# Nanobody variants against a nucleotidyltransferase family protein

The target is a nucleotidyltransferase family protein from a Lentisphaeria bacterium.

Target sequence: MTQLDRLRLLKEDILRIVRKHNADKVYVFGSCARGEDTPESDVDLLVDFNQNASLFDQVYIQNEMHSLLECKVDVVSRRGLHPYIRRRVLAEAVEL

Starting nanobody, numbered sequentially rather than by an antibody scheme: EVQLVESGGGLVQAGGSLRLSCVASGITDPDGWMAWYRQPPGNERDWVATIKGGRTWYADSVKGRFTVSRDNAKNTLYLQMNSLEPEDTATYYCWDWRNKIWGQGTLVTVSS

Folding the sequences together gives this model.
């Protein structure tokens, strides 16, 4: 079972969490999206926040995902992507 | 510090059964993520089964033959292996997501 598999099995729970916090869509990127993850791997999530979102929404999602998956989860907003990595991240991202 | 210790491995004939145990020596999440993996001789470690709360998932190669369960009162994860095949020969490891820790492994050898 990959981390991506775990994320897909929990898709409805994940979407509920993000929609509670001013977001609509979630993508996985990094090693999990490339099929290179191990059980020890962190999970990298890209979240599309709406106009009402704040940094508190991002922190809440990150904390809720950590509790749900029992692993380190890094949440990044689409707006927060650094220009140098944006193209790479968006190209590999897999929508949940 | 949490440690995981697997036991119950051994030599068994094809078609036979074994029950593996993984005892935790510390605090685990009773509703948390735990899994069994196996490493066949000369190969990479493969996923076998996962448990989260009351939900379980299995690799296609073991589905219907293997059952993962846990007894939270004993801090023990089980793998019931039925209808064993030579391809099931491997070192079996338990994994705890919360503590990021592997057990030491228990060897299962299935002879024809």
């Amino acid at each position: 079972m990959t981390q991506l598999d775990r994320l897909r099995l929990l898709k409805e729970d994940i979407l509920r969490i993000v929609r509670k916090h001013n977001a609509d869509k979630v993508y996985v990127f990094g090693s999990c999206a490339r099929g290179e993850d191990t059980p020890e791997s962190d999970v990298d999530l890209l979240v599309d926040f709406n106009q009402n979102a704040s940094l508190f929404d991002q922190v809440y999602i990150q904390n809720e995902m950590h509790s749900l998956l029992e692993c380190k989860v890094d949440v990044v907003s689409r707006r927060g992507l650094h220009p140098y990595i944006r193209r790479r991240v968006l190209a590999e991202a897999v929508e949940l | 510090e949490v440690q995981l210790v697997e036991s119950g491995g051994g030599l068994v004939q094809a078609g036979g059964s074994l029950r593996l145990s993984c005892v935790a020596s510390g605090i685990t999440d009773p509703d948390g993520w735990m899994a069994w993996y196996r490493q066949p001789p000369g190969n990479e470690r493969d996923w076998v089964a996962t448990i989260k709360g009351g939900r379980t998932w299995y690799a296609d190669s073991v589905k219907g033959r293997f059952t993962v369960s846990r007894d939270n009162a004993k801090n023990t994860l089980y793998l019931q292996m039925n209808s064993l095949e030579p391809e099931d020969t491997a070192t079996y490891y338990c994994w705890d997501w919360r503590n990021k820790i592997w057990g030491q492994g228990t060897l299962v050898t299935v002879s024809s």

All structures and outcomes here are computed, and none has been measured.

## W33M, W57E, W97Q and R98S

With W33M, W57E, W97Q and R98S, predicted binding is much weaker than for the starting design, which remains the incumbent. No reliable binding mode emerges. The binder loses three tryptophans that covered target Met1, Arg6 and nearby leucines, probably a costly loss of packing, though no single change can be blamed.

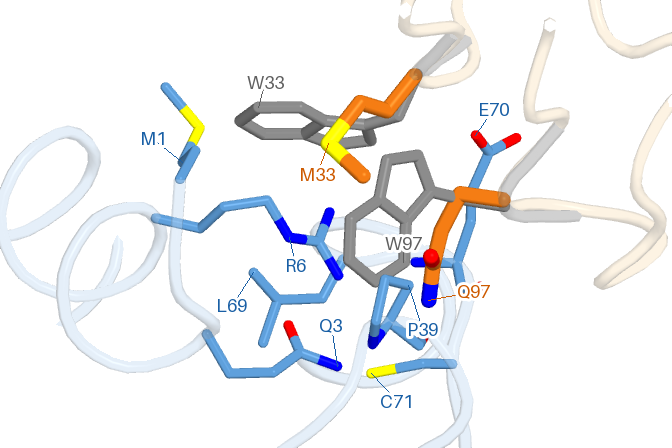
W33M and W97Q overlaid on the earlier pose near target Arg6 and Glu70, with old side chains gray, new ones orange and target residues blue. Only one of the repeated predictions is pictured each time, with dashes for its possible hydrogen bonds; the text goes by what most predictions agree on, which may be fewer bonds.

## T50V

T50V is predicted to be neutral and is not kept. Threonine and valine at this CDR2 position both lie against target Met1. They share a small, branched shape, which suggests that the hydroxyl matters little.

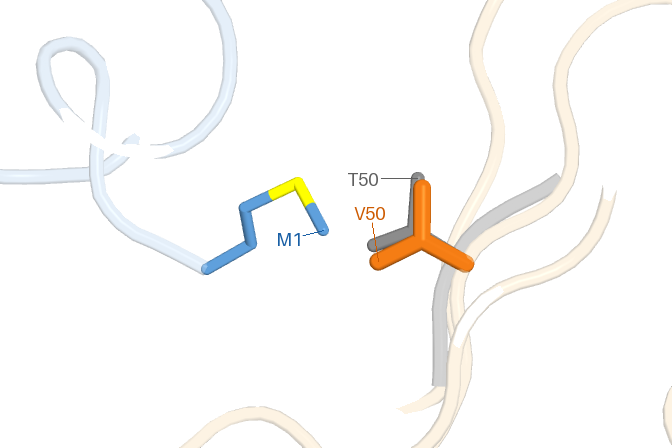
T50V beside target Met1.

## K52R

K52R scores above the incumbent and replaces it. In CDR2, lysine only grazes target Leu68, while arginine brushes Leu10 as well. Its broader guanidinium group may cover these leucines better, although such faint contacts hardly explain the gain.

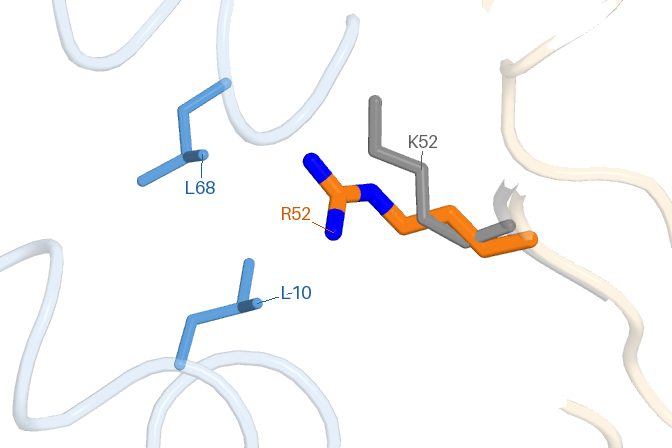
K52R with target Leu10 and Leu68.

## T28I, D29F, D31N and K100R

The calculation favors T28I, D29F, D31N and K100R together, and all four are carried forward. Replacing binder Asp29 removes a negative charge close to target Glu70, though none of the three new CDR1 residues makes a lasting contact.

In CDR3, Lys100 formed a salt bridge with target Asp42 at the start but has no stable partner in the incumbent; Arg100 hydrogen-bonds to the backbone of target Glu40. Reduced repulsion and the new bond could each contribute.

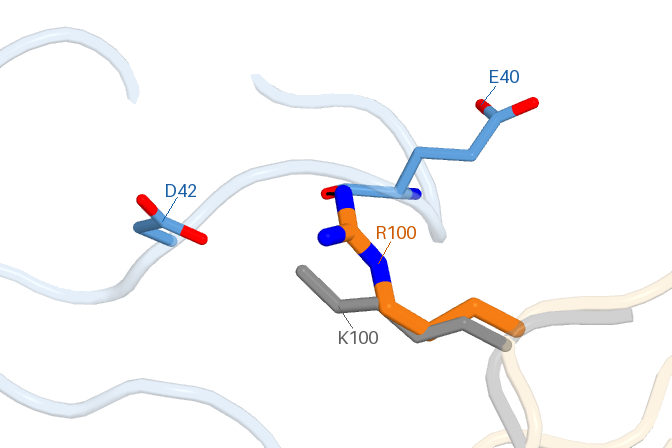
K100R near target Glu40 and Asp42.

## G32T, R52K, W57S and W95Y

Combining G32T, R52K, W57S and W95Y is predicted to be highly deleterious. The variant cannot be placed with confidence. Besides undoing K52R, it shrinks binder Trp57, which covered target Met1 and Leu9, and Trp95, which rested on target Pro39 and Glu40. Packing may therefore suffer at two patches at once.

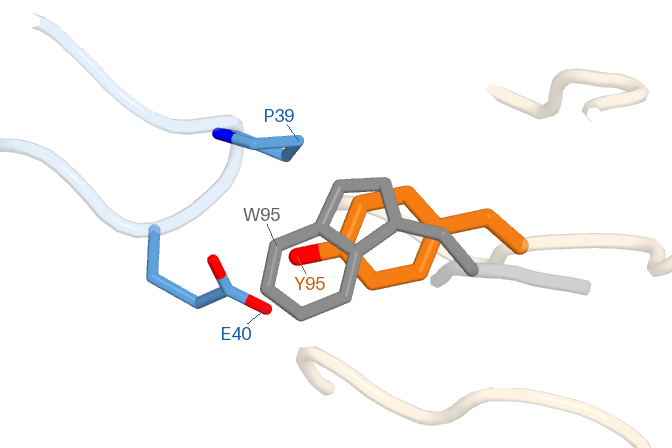
W95Y with target Pro39 and Glu40.

## T50M, W57Y, W95L and R100N

The variant with T50M, W57Y, W95L and R100N scores far below the incumbent, and its placement is uncertain. Two binder side chains on target Met1 change together, as do two at the target's Pro39–Glu40 loop. Smaller replacements for the tryptophans and arginine may fail to reach their partners.

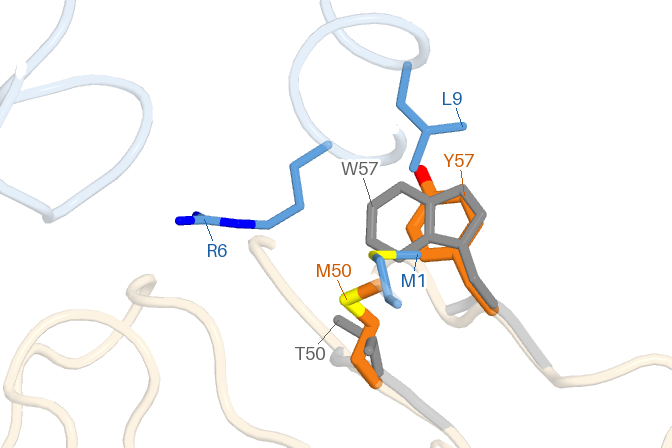
W57Y and T50M superimposed on the earlier pose, with target Met1, Arg6 and Leu9.

## G32N, R52G, W95Y and R98F

G32N, R52G, W95Y and R98F are strongly disfavored by the calculation. Without a dependable model of the complex, the cause stays open. Removing one binder glycine and adding another could reshape CDR1 and CDR2, while the CDR3 changes alter side chains that lay against target Pro39, Glu40 and Glu70.

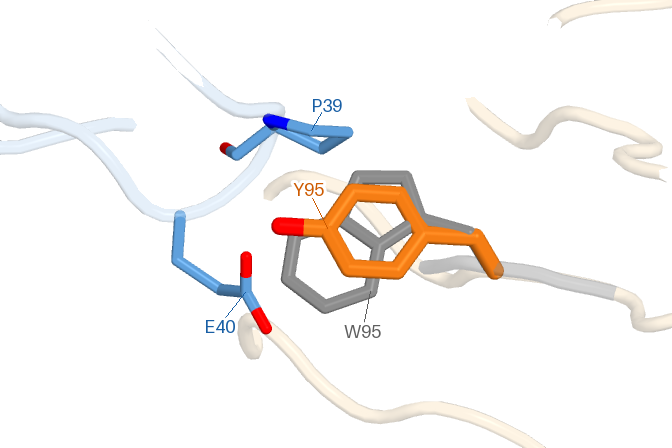
W95Y laid over the earlier pose beside target Pro39 and Glu40.

## G32H, W33Y, T50I and W97Y

Predicted binding is far weaker with G32H, W33Y, T50I and W97Y, and no clear orientation is found. In the incumbent, CDR1 Trp33 contacts target Arg6, Leu10 and Glu70 and hydrogen-bonds to the backbone of target Leu68. Tyrosine may not reproduce that geometry, but the other changes could also be responsible.

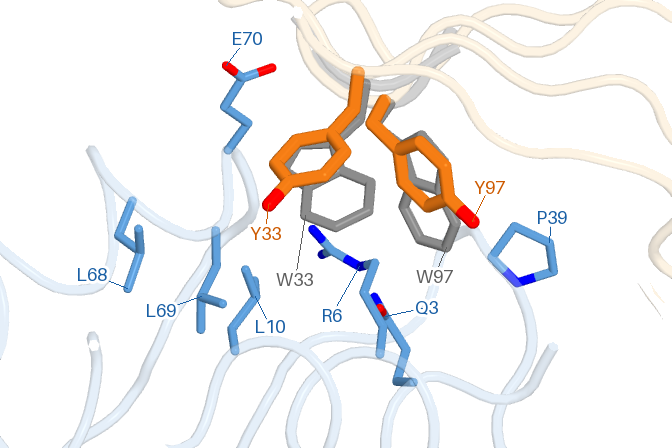
W33Y and W97Y among target Arg6, Leu10, Leu68 and Glu70.

## W97Y

W97Y alone makes predicted binding much stronger and gives the new incumbent. Tryptophan at this CDR3 position lay against target Arg6; tyrosine keeps that contact and adds target Glu70. The narrower ring with its polar tip seems to fit better between these charged residues. Its benefit was hidden in the preceding combination.

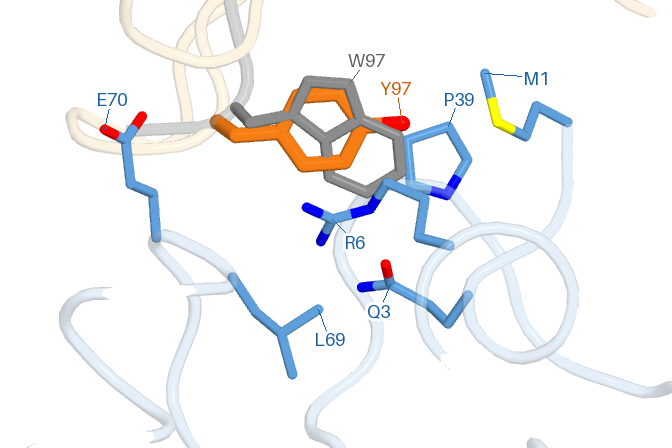
W97Y near target Arg6 and Glu70.

## Y97I

Y97I scores far below the incumbent. Isoleucine still meets target Arg6 but no longer Glu70, and binder Trp33 loses its packing against target Leu69. A short, branched side chain apparently cannot span the site as the tyrosine ring does.

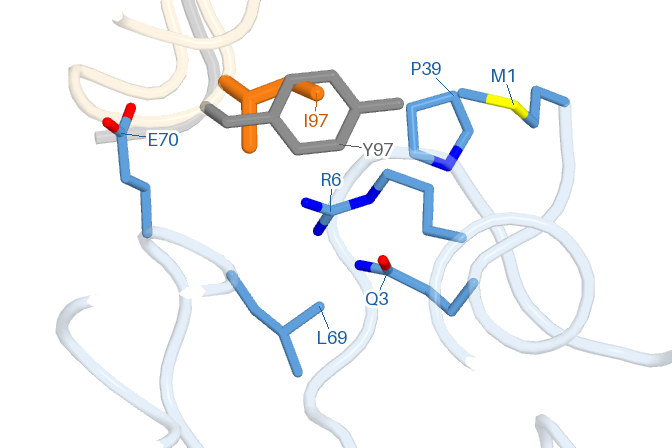
Y97I with target Arg6, Leu69 and Glu70.

## W57L

W57L leaves predicted binding about the same, so Trp57 stays in CDR2. Leucine retains the contacts with target Met1 and Leu9. Binder Trp33 and Arg55 also gain packing against target Leu9, as does binder Arg52 against target Leu10. A smaller hydrophobic residue seems sufficient, perhaps because its neighbors compensate.

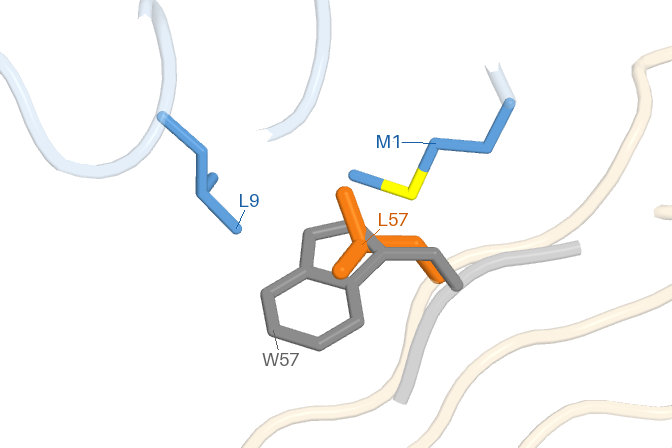
W57L beside target Met1 and Leu9.

## Y97H

Y97H is predicted to be deleterious. Histidine stays against target Arg6 and adds a hydrogen bond to it, but gives up target Glu70. Reaching both residues appears to be worth more than the extra bond.

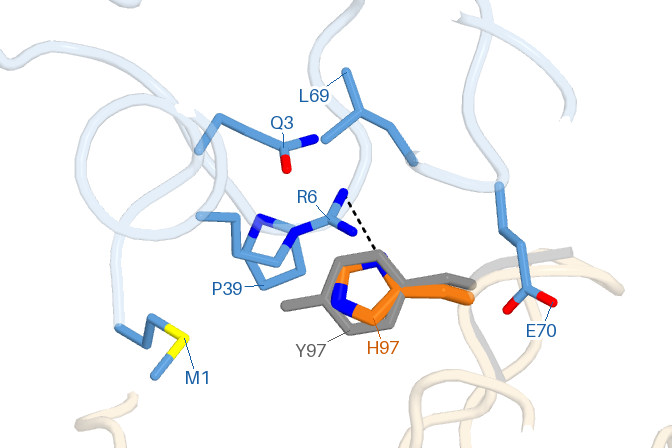
Y97H near target Arg6 and Glu70.

## R98F

R98F scores about level with the incumbent and is not adopted. Either CDR3 side chain rests against target Glu70, which binder Phe29 now contacts too. A positive charge thus seems dispensable here despite the acidic partner, though the added packing may offset its loss.

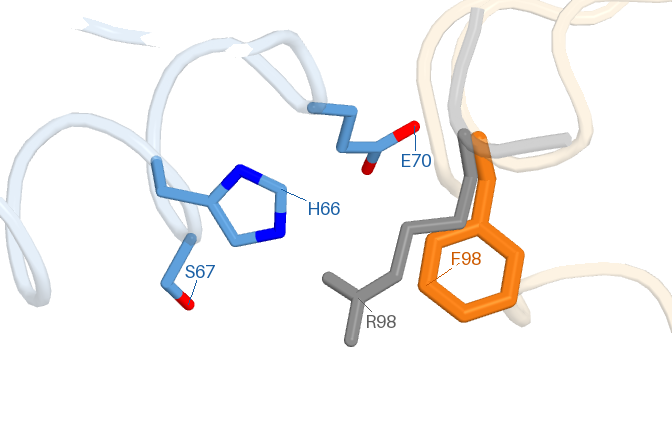
R98F with target His66, Ser67 and Glu70.

## F29D, R52L, Y97W and R100K

The calculation strongly disfavors F29D, R52L, Y97W and R100K together. Binder Asp29 returns a negative charge near target Glu70, Trp97 lacks tyrosine's contact with that glutamate, and Leu52 only skims target Leu10. Binder Lys100 keeps the bond to the target's Glu40 backbone and gains a salt bridge to Asp42, which evidently does not rescue the combination.

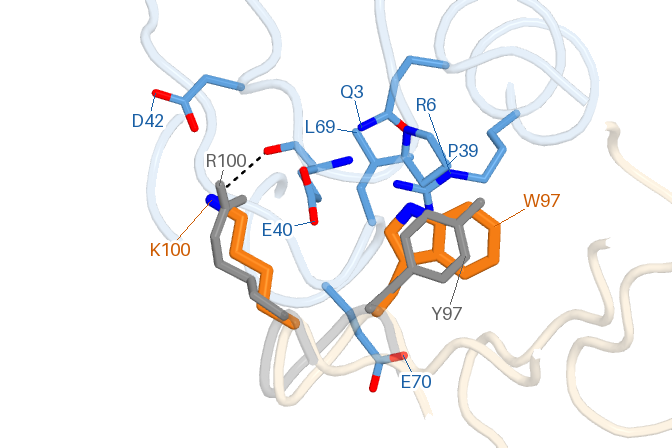
Y97W and R100K with target Arg6, Glu40, Asp42 and Glu70.

## G32K, T50V, W95N and R100V

With G32K, T50V, W95N and R100V, predicted binding is much weaker, and the modelled complex is unreliable. T50V was neutral alone in an earlier incumbent, so suspicion falls on the others. They add bulk at binder Gly32 and shorten two side chains that engaged the target's Pro39–Glu40 loop.

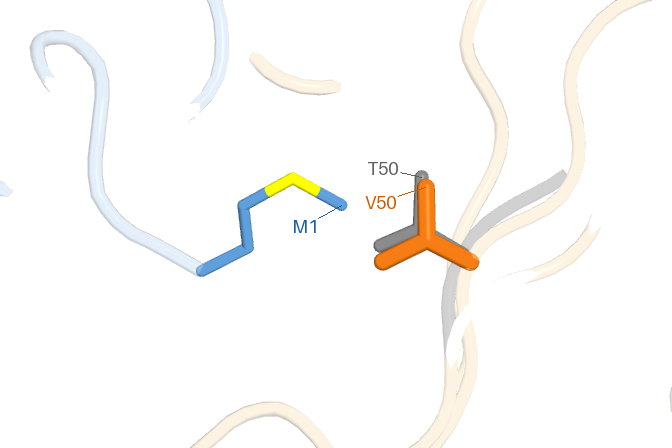
T50V overlaid on the earlier pose next to target Met1.

## R52I

R52I is predicted to be severely deleterious, leaving no well-defined binding mode. The faint contacts of binder Arg52 with target Leu10 and Leu68 do not account for so large an effect. Isoleucine branches close to the backbone and might disturb CDR2, where lysine and arginine both fit.

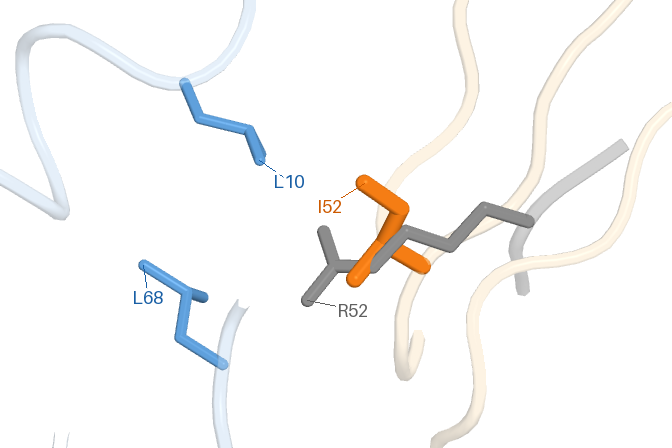
R52I near target Leu10 and Leu68.

## T50F

T50F scores far below the incumbent. Phenylalanine reaches target Arg6 and Leu9 in place of Met1, and binder Trp57 loses Met1 as well. Since valine was tolerated, the ring is probably too bulky and displaces the methionine.

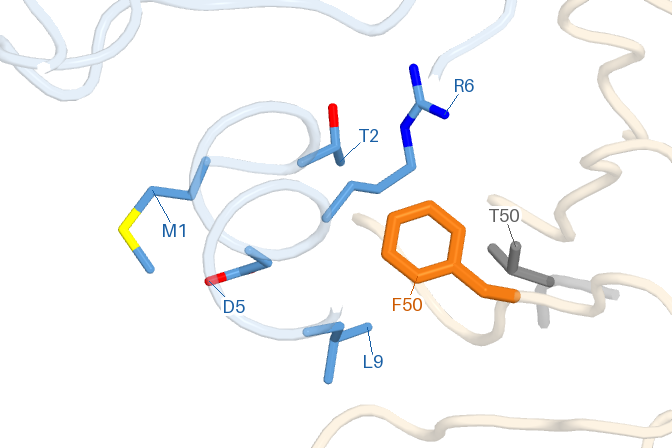
T50F with target Met1, Arg6 and Leu9.

## W33N, R52G, Y97I and R98Y

The set W33N, R52G, Y97I and R98Y is heavily disfavored by the calculation and yields no trustworthy placement. Y97I was already costly alone, and asparagine is unlikely to replace the broad packing of binder Trp33 across target Arg6, Leu10, Leu69 and Glu70.

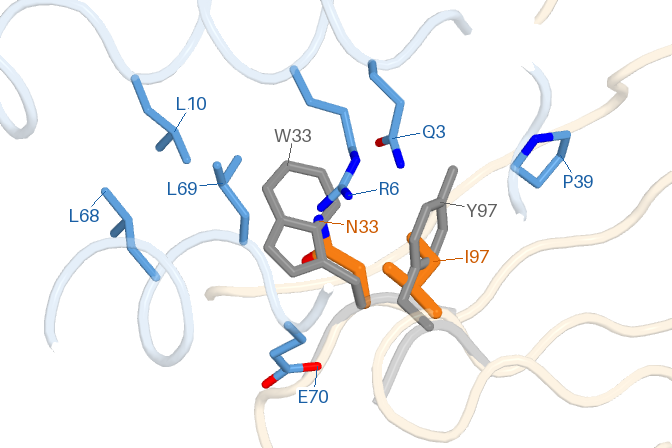
W33N and Y97I superimposed on the earlier pose, with target Arg6, Leu10, Leu69 and Glu70.

## T28I, D29F, D31N, K52R, W97Y and K100R together

The best design overall carries these six changes, and its predicted binding is much stronger than that of the starting nanobody. Its interface is modelled with confidence.

Final sequence: EVQLVESGGGLVQAGGSLRLSCVASGIIFPNGWMAWYRQPPGNERDWVATIRGGRTWYADSVKGRFTVSRDNAKNTLYLQMNSLEPEDTATYYCWDYRNRIWGQGTLVTVSS

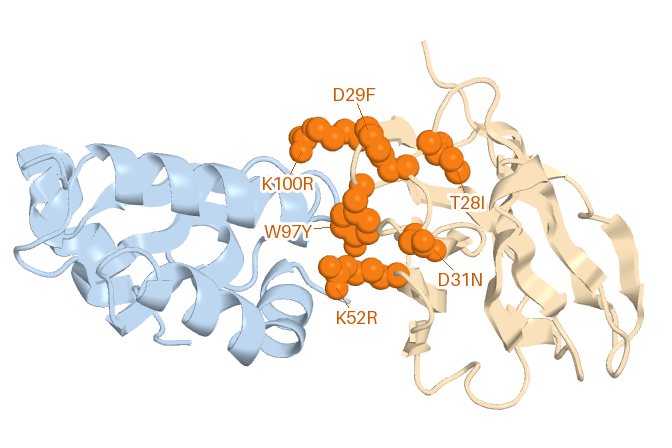
The final complex, with the target pale blue, the binder pale orange and side chains that differ from the start as orange spheres.

## What the predictions favor

Around target Arg6 and Glu70, the predictions favor binder Trp33 and Tyr97. Tyrosine at 97 reaches both target residues and scores above tryptophan, histidine and isoleucine, which miss Glu70. Trp33 combines broad packing with hydrogen bonds, although it was never changed alone. Binder position 98 accepts arginine or phenylalanine, while an acidic residue at 29 is probably best avoided.

Near target Met1 and Leu9, the binder is suited by a small residue at 50, threonine or valine rather than phenylalanine, and a hydrophobic one at 57, tryptophan or leucine. Framework Trp47 also contacts that methionine. At binder position 52, arginine is preferred and isoleucine is strongly disfavored.

The target's Pro39–Glu40 loop is met by binder Trp95 and framework Tyr37 and Trp102, with Arg100 bonding to its backbone. Every variant that replaced binder Gly32, Trp33 or Trp95 scored far lower, always alongside other changes, so the cautious reading of the predictions is to keep all three.